Scientist: How does a nanobody grip a helical surface where hydrophobic side chains lie among charges of both signs? The target is a DUF982 domain-containing protein from Mesorhizobium.

Target: MLWFSPAVTIKAAPGRMRDVNSVEGALEAMRGWPVRPKLRAAYVICAEVFDGTKTVDDARKAFVSAAKEAGAYRDG

Starting nanobody: QVQLQESGGGLVQAGGSLRLSCAASGTGFVILEMGWYRQAPGKEREFVAAIDLGGSTEYADSVKGRFTISRDNAKNTVYLQMNSLKPEDTAVYYCAVEVVSRDTLEMSHYWGQGTQVTVSS

Predicted complex (target, then binder):
């Protein structure tokens, strides 16, 4: 697992929160969101962590941006 | 452009096993999701299984417990291990991938040509 530090809290469903702790978890979470520019960028950055050309923190920041775009980001 | 090459289909007796492979080739893209669909004669194409870049899987109810999807990201290859095959699994099996362009960030889908799986009773 490629661990985020700290985890990112998102809305998983109406009235339900989820902490996303990893790049793998972020990829899974994003499958439920509408395809929009920040989401597409986050997918590429997450893949670049797997190639070793981006850091886990790069992916975390991209995921936060995609979560905000989707209206799913929460302060924890 | 992404090109897909499926293999591993064939004729097998009921209760038997087959392993399908699909290798994706091309440059300038990330393969987000790889999966398998199937189409029997006279029926609509149906979802079988998918696996995302991070390893999360989804299966059609009709194949859960019998089929296992996996991927090798270094080889851009997806596999479908099919156990306990039944005559109703007879179909053309299509590999499908969802990709994102590294340059344009456009998302697109590509389909393989299909491989025949025939399960005899």
């Amino acid at each position: 697992m490629l661990w985020f530090s700290p985890a990112v809290t998102i809305k998983a469903a109406p009235g339900r929160m989820r902490d996303v702790n990893s790049v793998e978890g972020a990829l899974e979470a994003m499958r439920g969101w509408p395809v929009r520019p920040k989401l597409r960028a986050a997918y590429v950055i997450c893949a670049e962590v797997f190639d070793g050309t981006k850091t886990v923190d790069d992916a975390r920041k991209a995921f936060v941006s995609a979560a905000k775009e989707a209206g799913a980001y929460r302060d924890g | 452009q992404v090109q897909l090459q499926e293999s591993g289909g064939g004729l097998v007796q009921a209760g038997g096993s087959l392993r399908l492979s699909c290798a994706a080739s091309g440059t300038g893209f990330v393969i987000l999701e790889m999966g398998w669909y199937r189409q029997a004669p006279g029926k609509e194409r149906e979802f079988v299984a998918a696996i995302d870049l991070g390893g999360s899987t989804e299966y059609a109810d009709s194949v859960k417990g019998r089929f296992t999807i996996s991927r090798d990201n270094a080889k851009n290859t997806v596999y479908l291990q099919m156990n306990s095959l039944k005559p109703e699994d007879t179909a053309v099996y299509y590999c499908a991938v969802e990709v994102v362009s590294r340059d344009t960030l456009e998302m697109s889908h590509y389909w393989g040509q299909g491989t025949q799986v025939t399960v005899s009773s």

Colleague: It has to cover the greasy parts while accommodating the charges. All structures and binding outcomes here are computed, not measured. Numbering runs sequentially along each chain, not by an antibody scheme.

At the start, binder Val30, Leu32, Leu53 and Val100 cover a patch formed by target Leu27, Tyr43, Val44 and Ala47. Binder Glu33 and Glu98 pair with target Arg31, and binder Arg102 with target Glu48 and Asp51.

Scientist: How does the M107E variant stack up against that parent sequence?

Colleague: Behind it in predicted binding. In CDR3, Met107 rests against target Val35 and Arg40. Glutamate could in principle pair with the arginine, but the variant cannot be placed reliably. Losing nonpolar contact may be the cost.

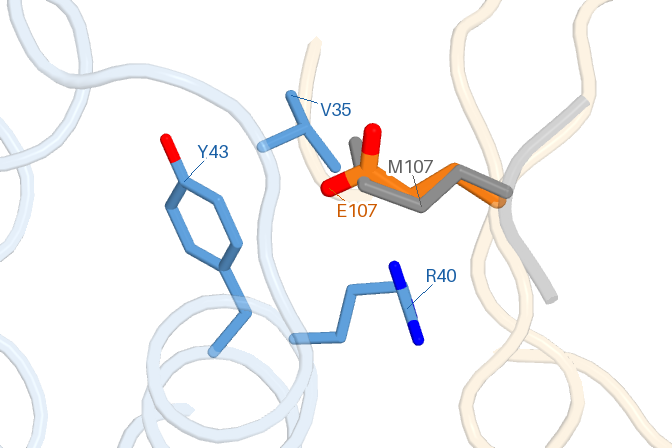
M107E laid onto the earlier pose, with the old side chain gray, the new one orange, and target Val35, Arg40 and Tyr43 blue. In every panel, a dashed line is a polar contact in that particular model; a bond that most other predictions lack is treated as absent in the text.

Scientist: Give me a call on G54A: keep, cut, or indifferent?

Colleague: Cut; modelled binding worsens. Gly54 in CDR2 only grazes target Glu24, Leu27 and Phe50. With the added methyl group the binding arrangement is uncertain, so contacts don't explain the loss.

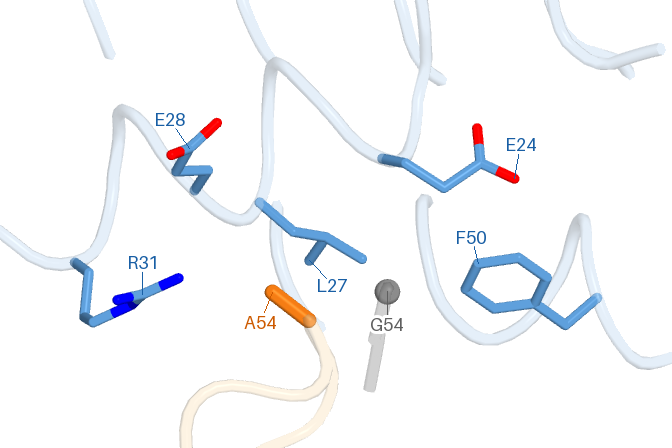
G54A with target Glu24, Leu27, Glu28, Arg31 and Phe50.

Scientist: Can a variant with D52F, R102Y and L105V out-bind the parent sequence?

Colleague: No, it is predicted to fall short, and has no dependable pose. Tyrosine cannot reproduce Arg102's salt bridges to target Glu48 and Asp51, and valine has less reach than the leucine lying against target Arg40, Ala41 and Val44. Binder Asp52 has only faint contacts to lose. No single mutation can be blamed.

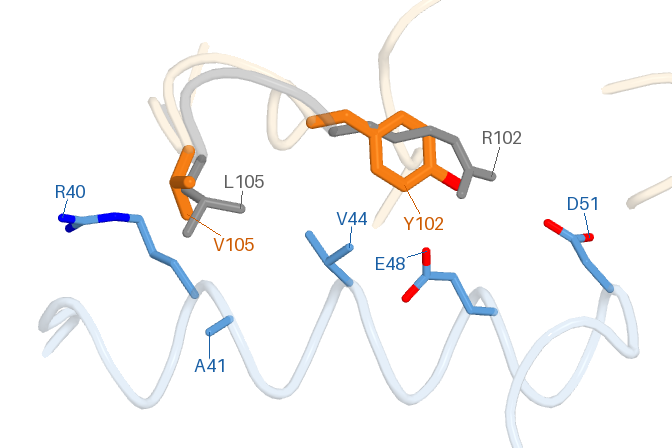
L105V and R102Y with target Arg40, Ala41, Val44, Glu48 and Asp51.

Scientist: Does R102N push affinity up or down?

Colleague: Down, by prediction, and the variant's placement is unclear. Asparagine is short and neutral, so it probably cannot replace a long, positive arginine reaching target Glu48 and Asp51.

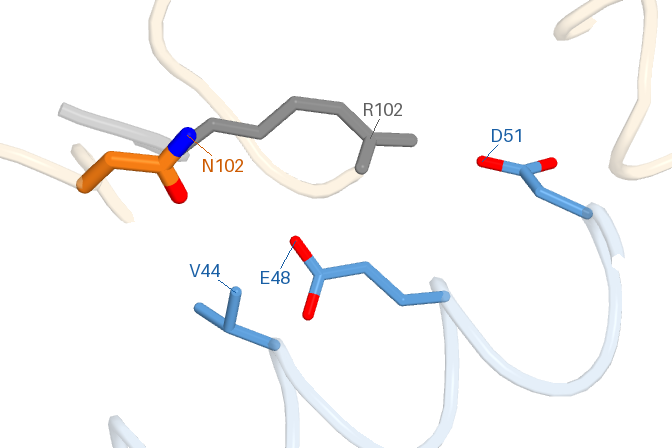
R102N with target Val44, Glu48 and Asp51.

Scientist: After D52F alone, how well does the nanobody bind?

Colleague: It is expected to bind better, and becomes the parent sequence. Where aspartate skims target Leu27, Glu28 and Arg31, phenylalanine settles against target Arg31 and Tyr43. Binder Val30 also gains contact with target Val44, although binder Glu33 loses its salt bridge to Arg31. An aromatic face suits arginine and tyrosine neighbours, which may outweigh that loss.

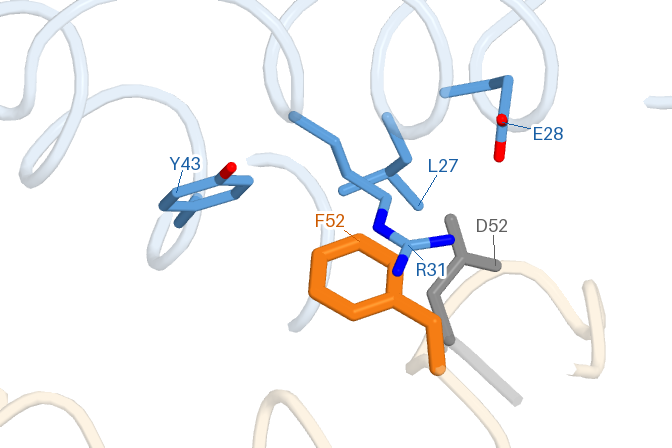
D52F with target Leu27, Glu28, Arg31 and Tyr43.

Scientist: What happens to binding when this new parent carries M107E?

Colleague: Predicted binding deteriorates, so methionine stays. This time there is a pose to read: glutamate hardly reaches target Val35 and Arg40, both of which methionine presses against. A nearby opposite charge doesn't guarantee a salt bridge.

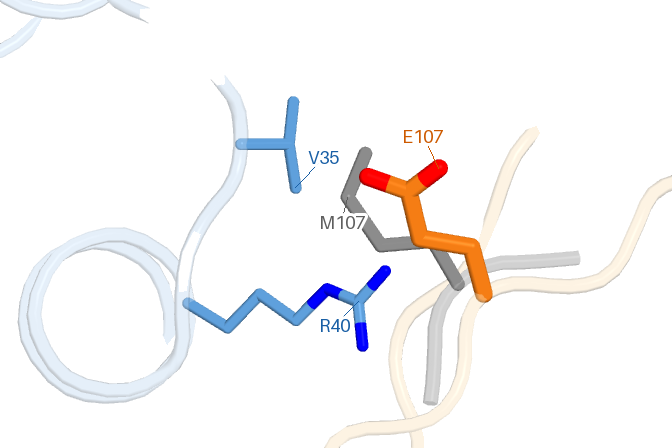
M107E with target Val35 and Arg40.

Scientist: How does G54A compare with the parent sequence now?

Colleague: It comes out ahead in computed binding and is kept. Glycine brushes target Glu24 and Leu27, whereas alanine fits against both and against Glu28. Binder Phe52 also meets target Glu28, and binder Glu33 regains its bridge to target Arg31. The same mutation hurts alongside Asp52, so phenylalanine may seat the loop where a methyl group becomes useful.

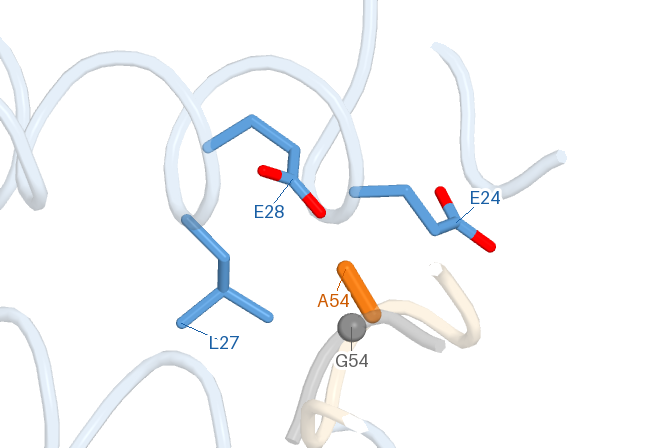
G54A with target Glu24, Leu27 and Glu28.

Scientist: V30A with F52W: keep, cut, or indifferent?

Colleague: Keep both; predicted binding improves. Tryptophan retains phenylalanine's contacts with target Leu27 and Arg31, exchanges Glu28 for Tyr43, and hydrogen-bonds to the Leu27 backbone, which phenylalanine's ring has no NH to do. In CDR1, Ala30 gives up valine's hold on target Val44 and Ala47, leaving a faint touch on Ala47. Tryptophan looks the likelier contributor, but neither mutation is isolated.

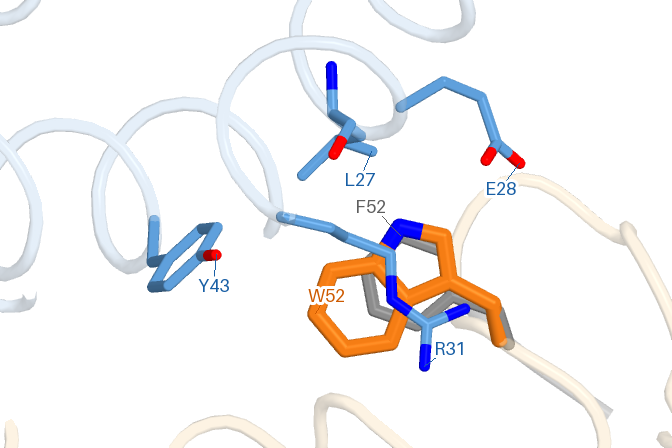
F52W with target Leu27, Glu28, Arg31 and Tyr43.

Scientist: Can G28N, W52D and A54G together beat the parent sequence?

Colleague: No, predicted binding falls far short. Binder position 28 has no consistent target contact with either residue. Asp52 forfeits the hydrogen bond and the ring's fit against target Leu27, Arg31 and Tyr43, while Gly54 loses alanine's close contact with target Glu24, Leu27 and Glu28. Stripping CDR2 this way plausibly explains the drop.

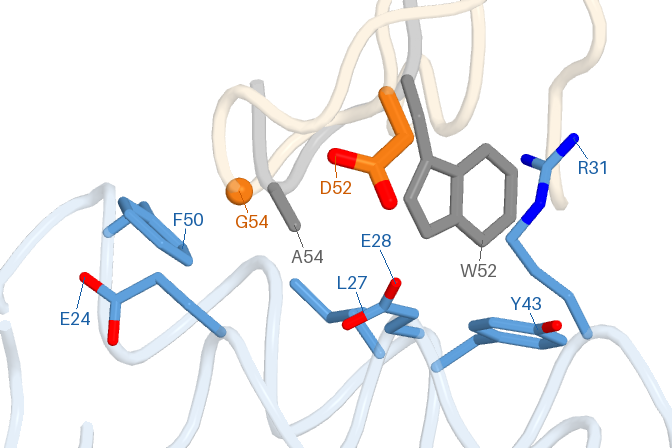
W52D and A54G with target Glu24, Leu27, Glu28, Arg31, Tyr43 and Phe50.

Scientist: In your view, do L53S, A54S and S56P move affinity up or down?

Colleague: Far down, as modelled. Leu53 touches target Leu27, Ala47 and Phe50, but serine keeps only Phe50. Ser54 hydrogen-bonds to target Glu24 and shifts onto target Leu2 and Phe50. Pro56 meets target Met1 but loses serine's hydrogen bond to target Glu28.

Binder Trp52 gains target Glu28 but loses Tyr43 and the Leu27 backbone bond, while binder Glu98 bridges to target Arg31. The new contacts apparently don't repay the lost ones.

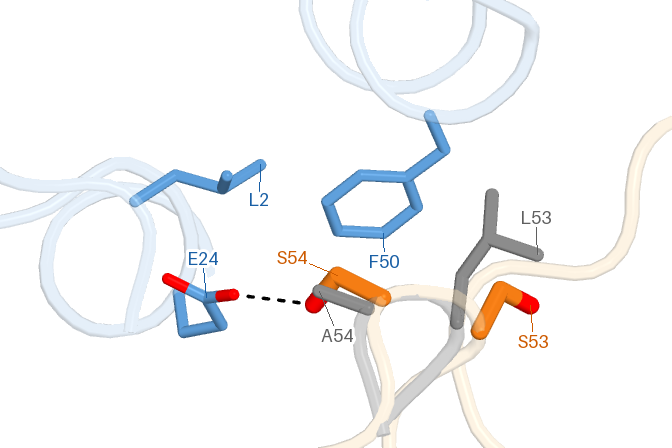
A54S and L53S with target Leu2, Glu24 and Phe50, the old binder laid onto the new pose.

Scientist: After A54I, S56Y and S101K, how well does it bind?

Colleague: Much less well, the prediction says, with no trustworthy pose. Ala54 sits snugly against target Glu24, Leu27 and Glu28, and Ser56 bonds to that Glu28, so bulkier replacements may crowd the helix. Ser101 only brushes target Val44, and lysine's share is unknown.

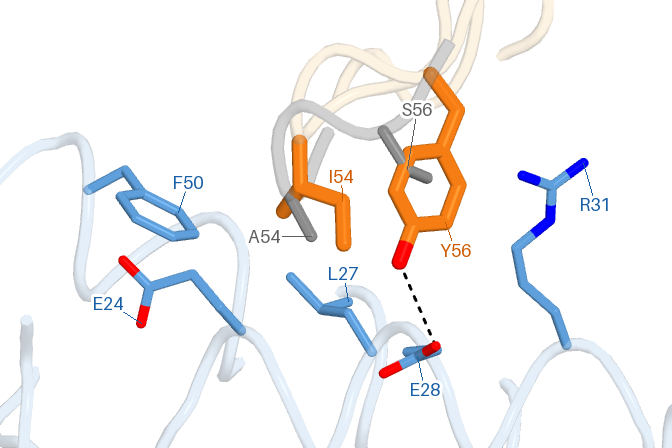
A54I and S56Y with target Glu24, Leu27, Glu28, Arg31 and Phe50.

Scientist: What happens when the binder carries L53I, S101D and L105I?

Colleague: Computed binding improves, and all three carry forward. Ile53 keeps leucine's contacts with target Leu27, Ala47 and Phe50, and Asp101, like serine, just grazes target Val44. Ile105 trades target Ala41 for Pro37, still leaning on target Arg40 and hydrogen-bonding to it through its own backbone. Binder Glu106 gains a salt bridge to Arg40. CDR3 may sit better overall, though the credit can't be divided.

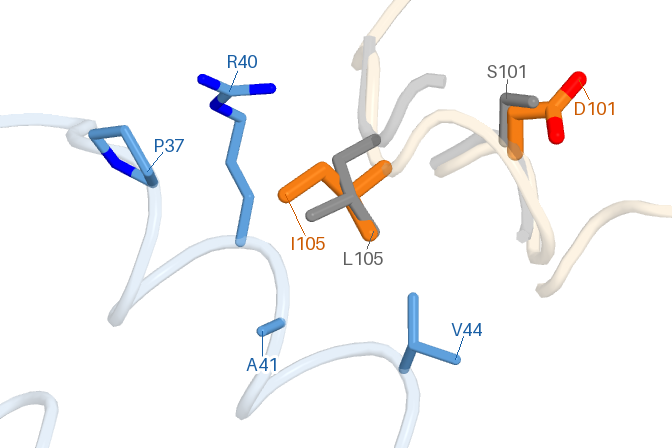
L105I and S101D with target Pro37, Arg40, Ala41 and Val44.

Scientist: How does L32F with E106F stack up against that parent?

Colleague: Far behind in predicted binding, and without a clear placement. Phe106 cannot form glutamate's salt bridge to target Arg40, and Phe32 may be too bulky where leucine meets target Tyr43. Either or both could be responsible.

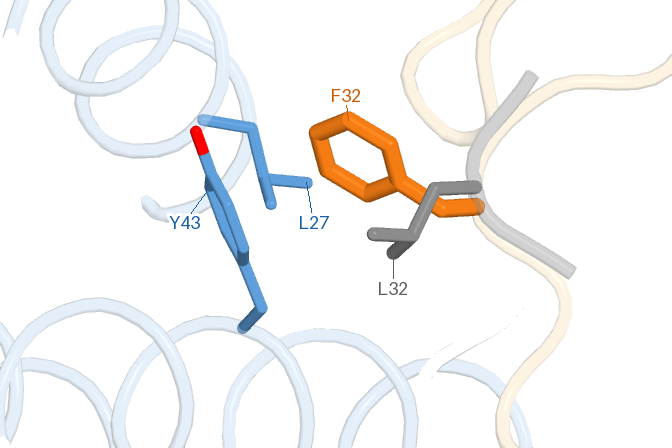
L32F with target Leu27 and Tyr43.

Scientist: Your call on I53K with R102K?

Colleague: Cut; modelled binding worsens sharply, and the pose is unreliable. Lys53 would bring a charge to the hydrophobic patch of target Leu27, Ala47 and Phe50. Lys102 stays positive but lacks the forked head with which arginine, lying along target Val44, engages Glu48 and Asp51. Both are plausible costs.

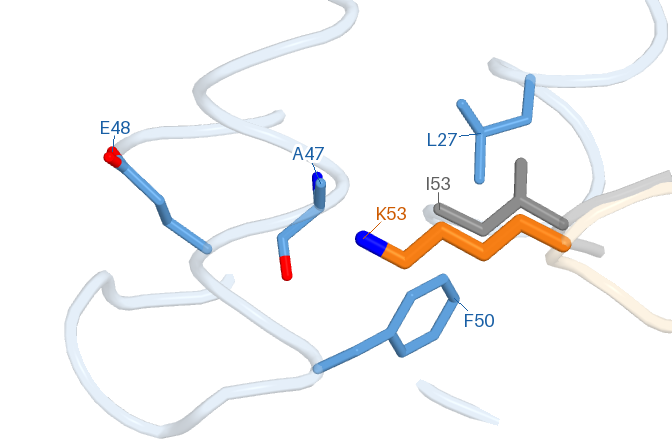
I53K laid onto the earlier pose, with target Leu27, Ala47, Glu48 and Phe50.

Scientist: Can S56G with R102H out-bind the parent sequence?

Colleague: No, it is expected to bind far worse. No convincing arrangement emerges, but glycine lacks the hydroxyl that bonds to target Glu28, and histidine, short and mostly neutral, probably serves target Glu48 and Asp51 poorly.

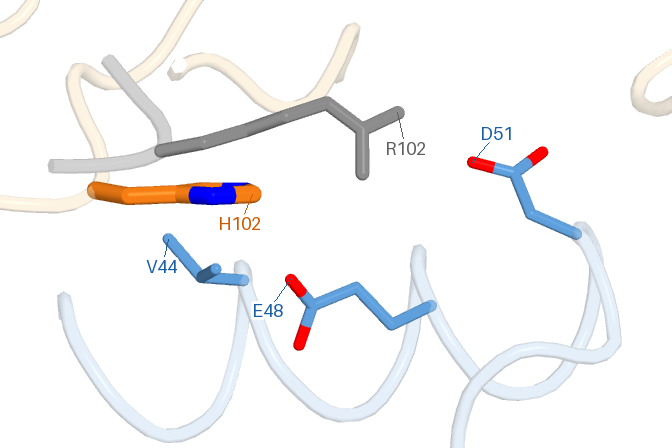
R102H with target Val44, Glu48 and Asp51.

Scientist: Which way does T104W push affinity?

Colleague: Steeply down, in the prediction. Neither residue contacts the target steadily, yet binder Ile105 loses target Pro37 and binder Glu106 loses its bridge to target Arg40. The large ring may reshape CDR3 and displace its neighbours.

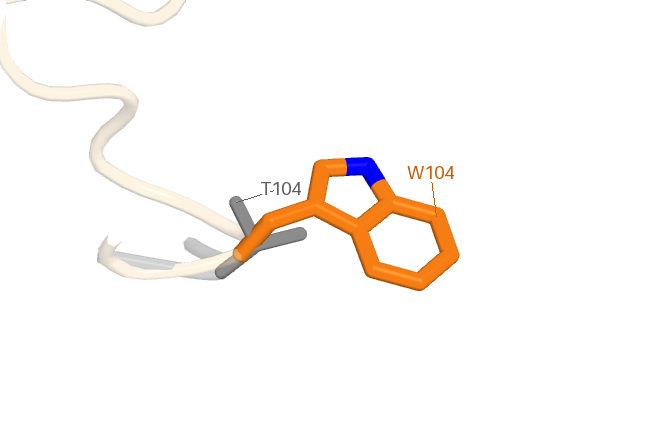
T104W, with no target residue near enough to draw.

Scientist: After S56D and T104S, how well does it bind?

Colleague: Predicted binding is much weaker. Ser56's hydrogen bond to target Glu28 gives way to a negative charge beside that same acid, while Ser104 picks up only a glancing contact with target Arg40. Repulsion is a natural reading, though an effect of Ser104 on the loop isn't excluded.

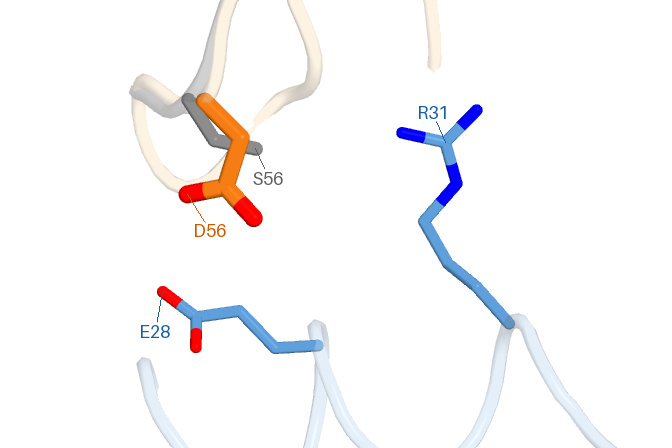
S56D with target Glu28 and Arg31.

Scientist: What happens to binding with W52H, I53V and I105V?

Colleague: It is predicted to deteriorate greatly, leaving the pose in doubt. Each mutation shrinks an interface side chain: Trp52 against target Arg31 and Tyr43, Ile53 against target Leu27, Ala47 and Phe50, and Ile105 against target Pro37 and Arg40. Together they probably leave gaps, and histidine may not reach the Leu27 backbone.

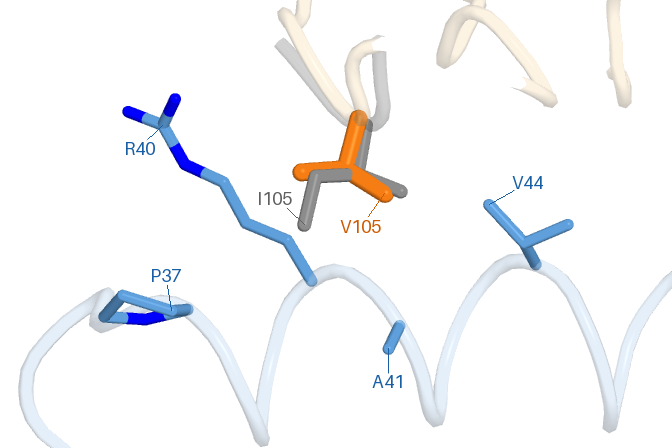
I105V with target Pro37, Arg40, Ala41 and Val44.

Scientist: Which design is best overall?

Colleague: The one carrying V30A, D52W, L53I, G54A, S101D and L105I relative to the start. Its predicted binding is far better, and its interface is modelled with confidence.

Final nanobody: QVQLQESGGGLVQAGGSLRLSCAASGTGFAILEMGWYRQAPGKEREFVAAIWIAGSTEYADSVKGRFTISRDNAKNTVYLQMNSLKPEDTAVYYCAVEVVDRDTIEMSHYWGQGTQVTVSS

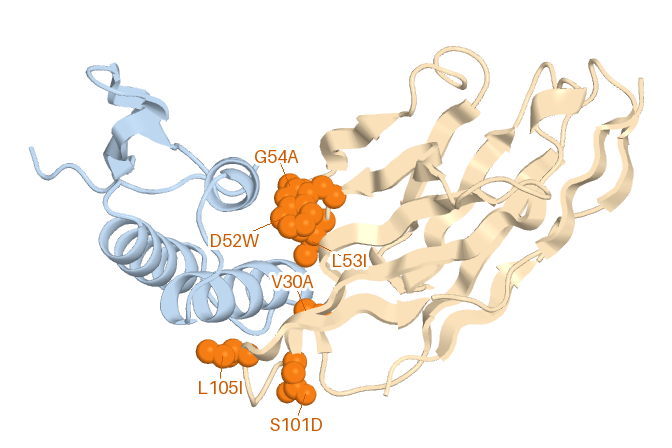
The whole final complex, with the target pale blue, the binder pale orange, and side chains that differ from the start as orange spheres.

Scientist: So what does this target want from a binder?

Colleague: In CDR2, the predictions favor a large aromatic at 52 against target Arg31 and Tyr43, with tryptophan also bonding to the Leu27 backbone. They favor a branched hydrophobe at 53 for target Leu27, Ala47 and Phe50, alanine at 54 once the aromatic is present, and serine at 56 for target Glu28. In CDR1, Leu32 covers target Tyr43 and Glu33 pairs with target Arg31.

In CDR3, they favor Arg102 for target Glu48 and Asp51, with Val100 on target Val44, and Ile105, Glu106 and Met107 gathered around target Arg40.

Single mutations argue against asparagine at binder position 102, glutamate at 107 and tryptophan at 104, even though 104 has no steady target contact. Less certainly, combined mutations argue against a polar or charged residue at 53, bulk at 54 or 56, an acid at 56, removing the acid at 106, and shrinking the side chains at 52, 53 and 105.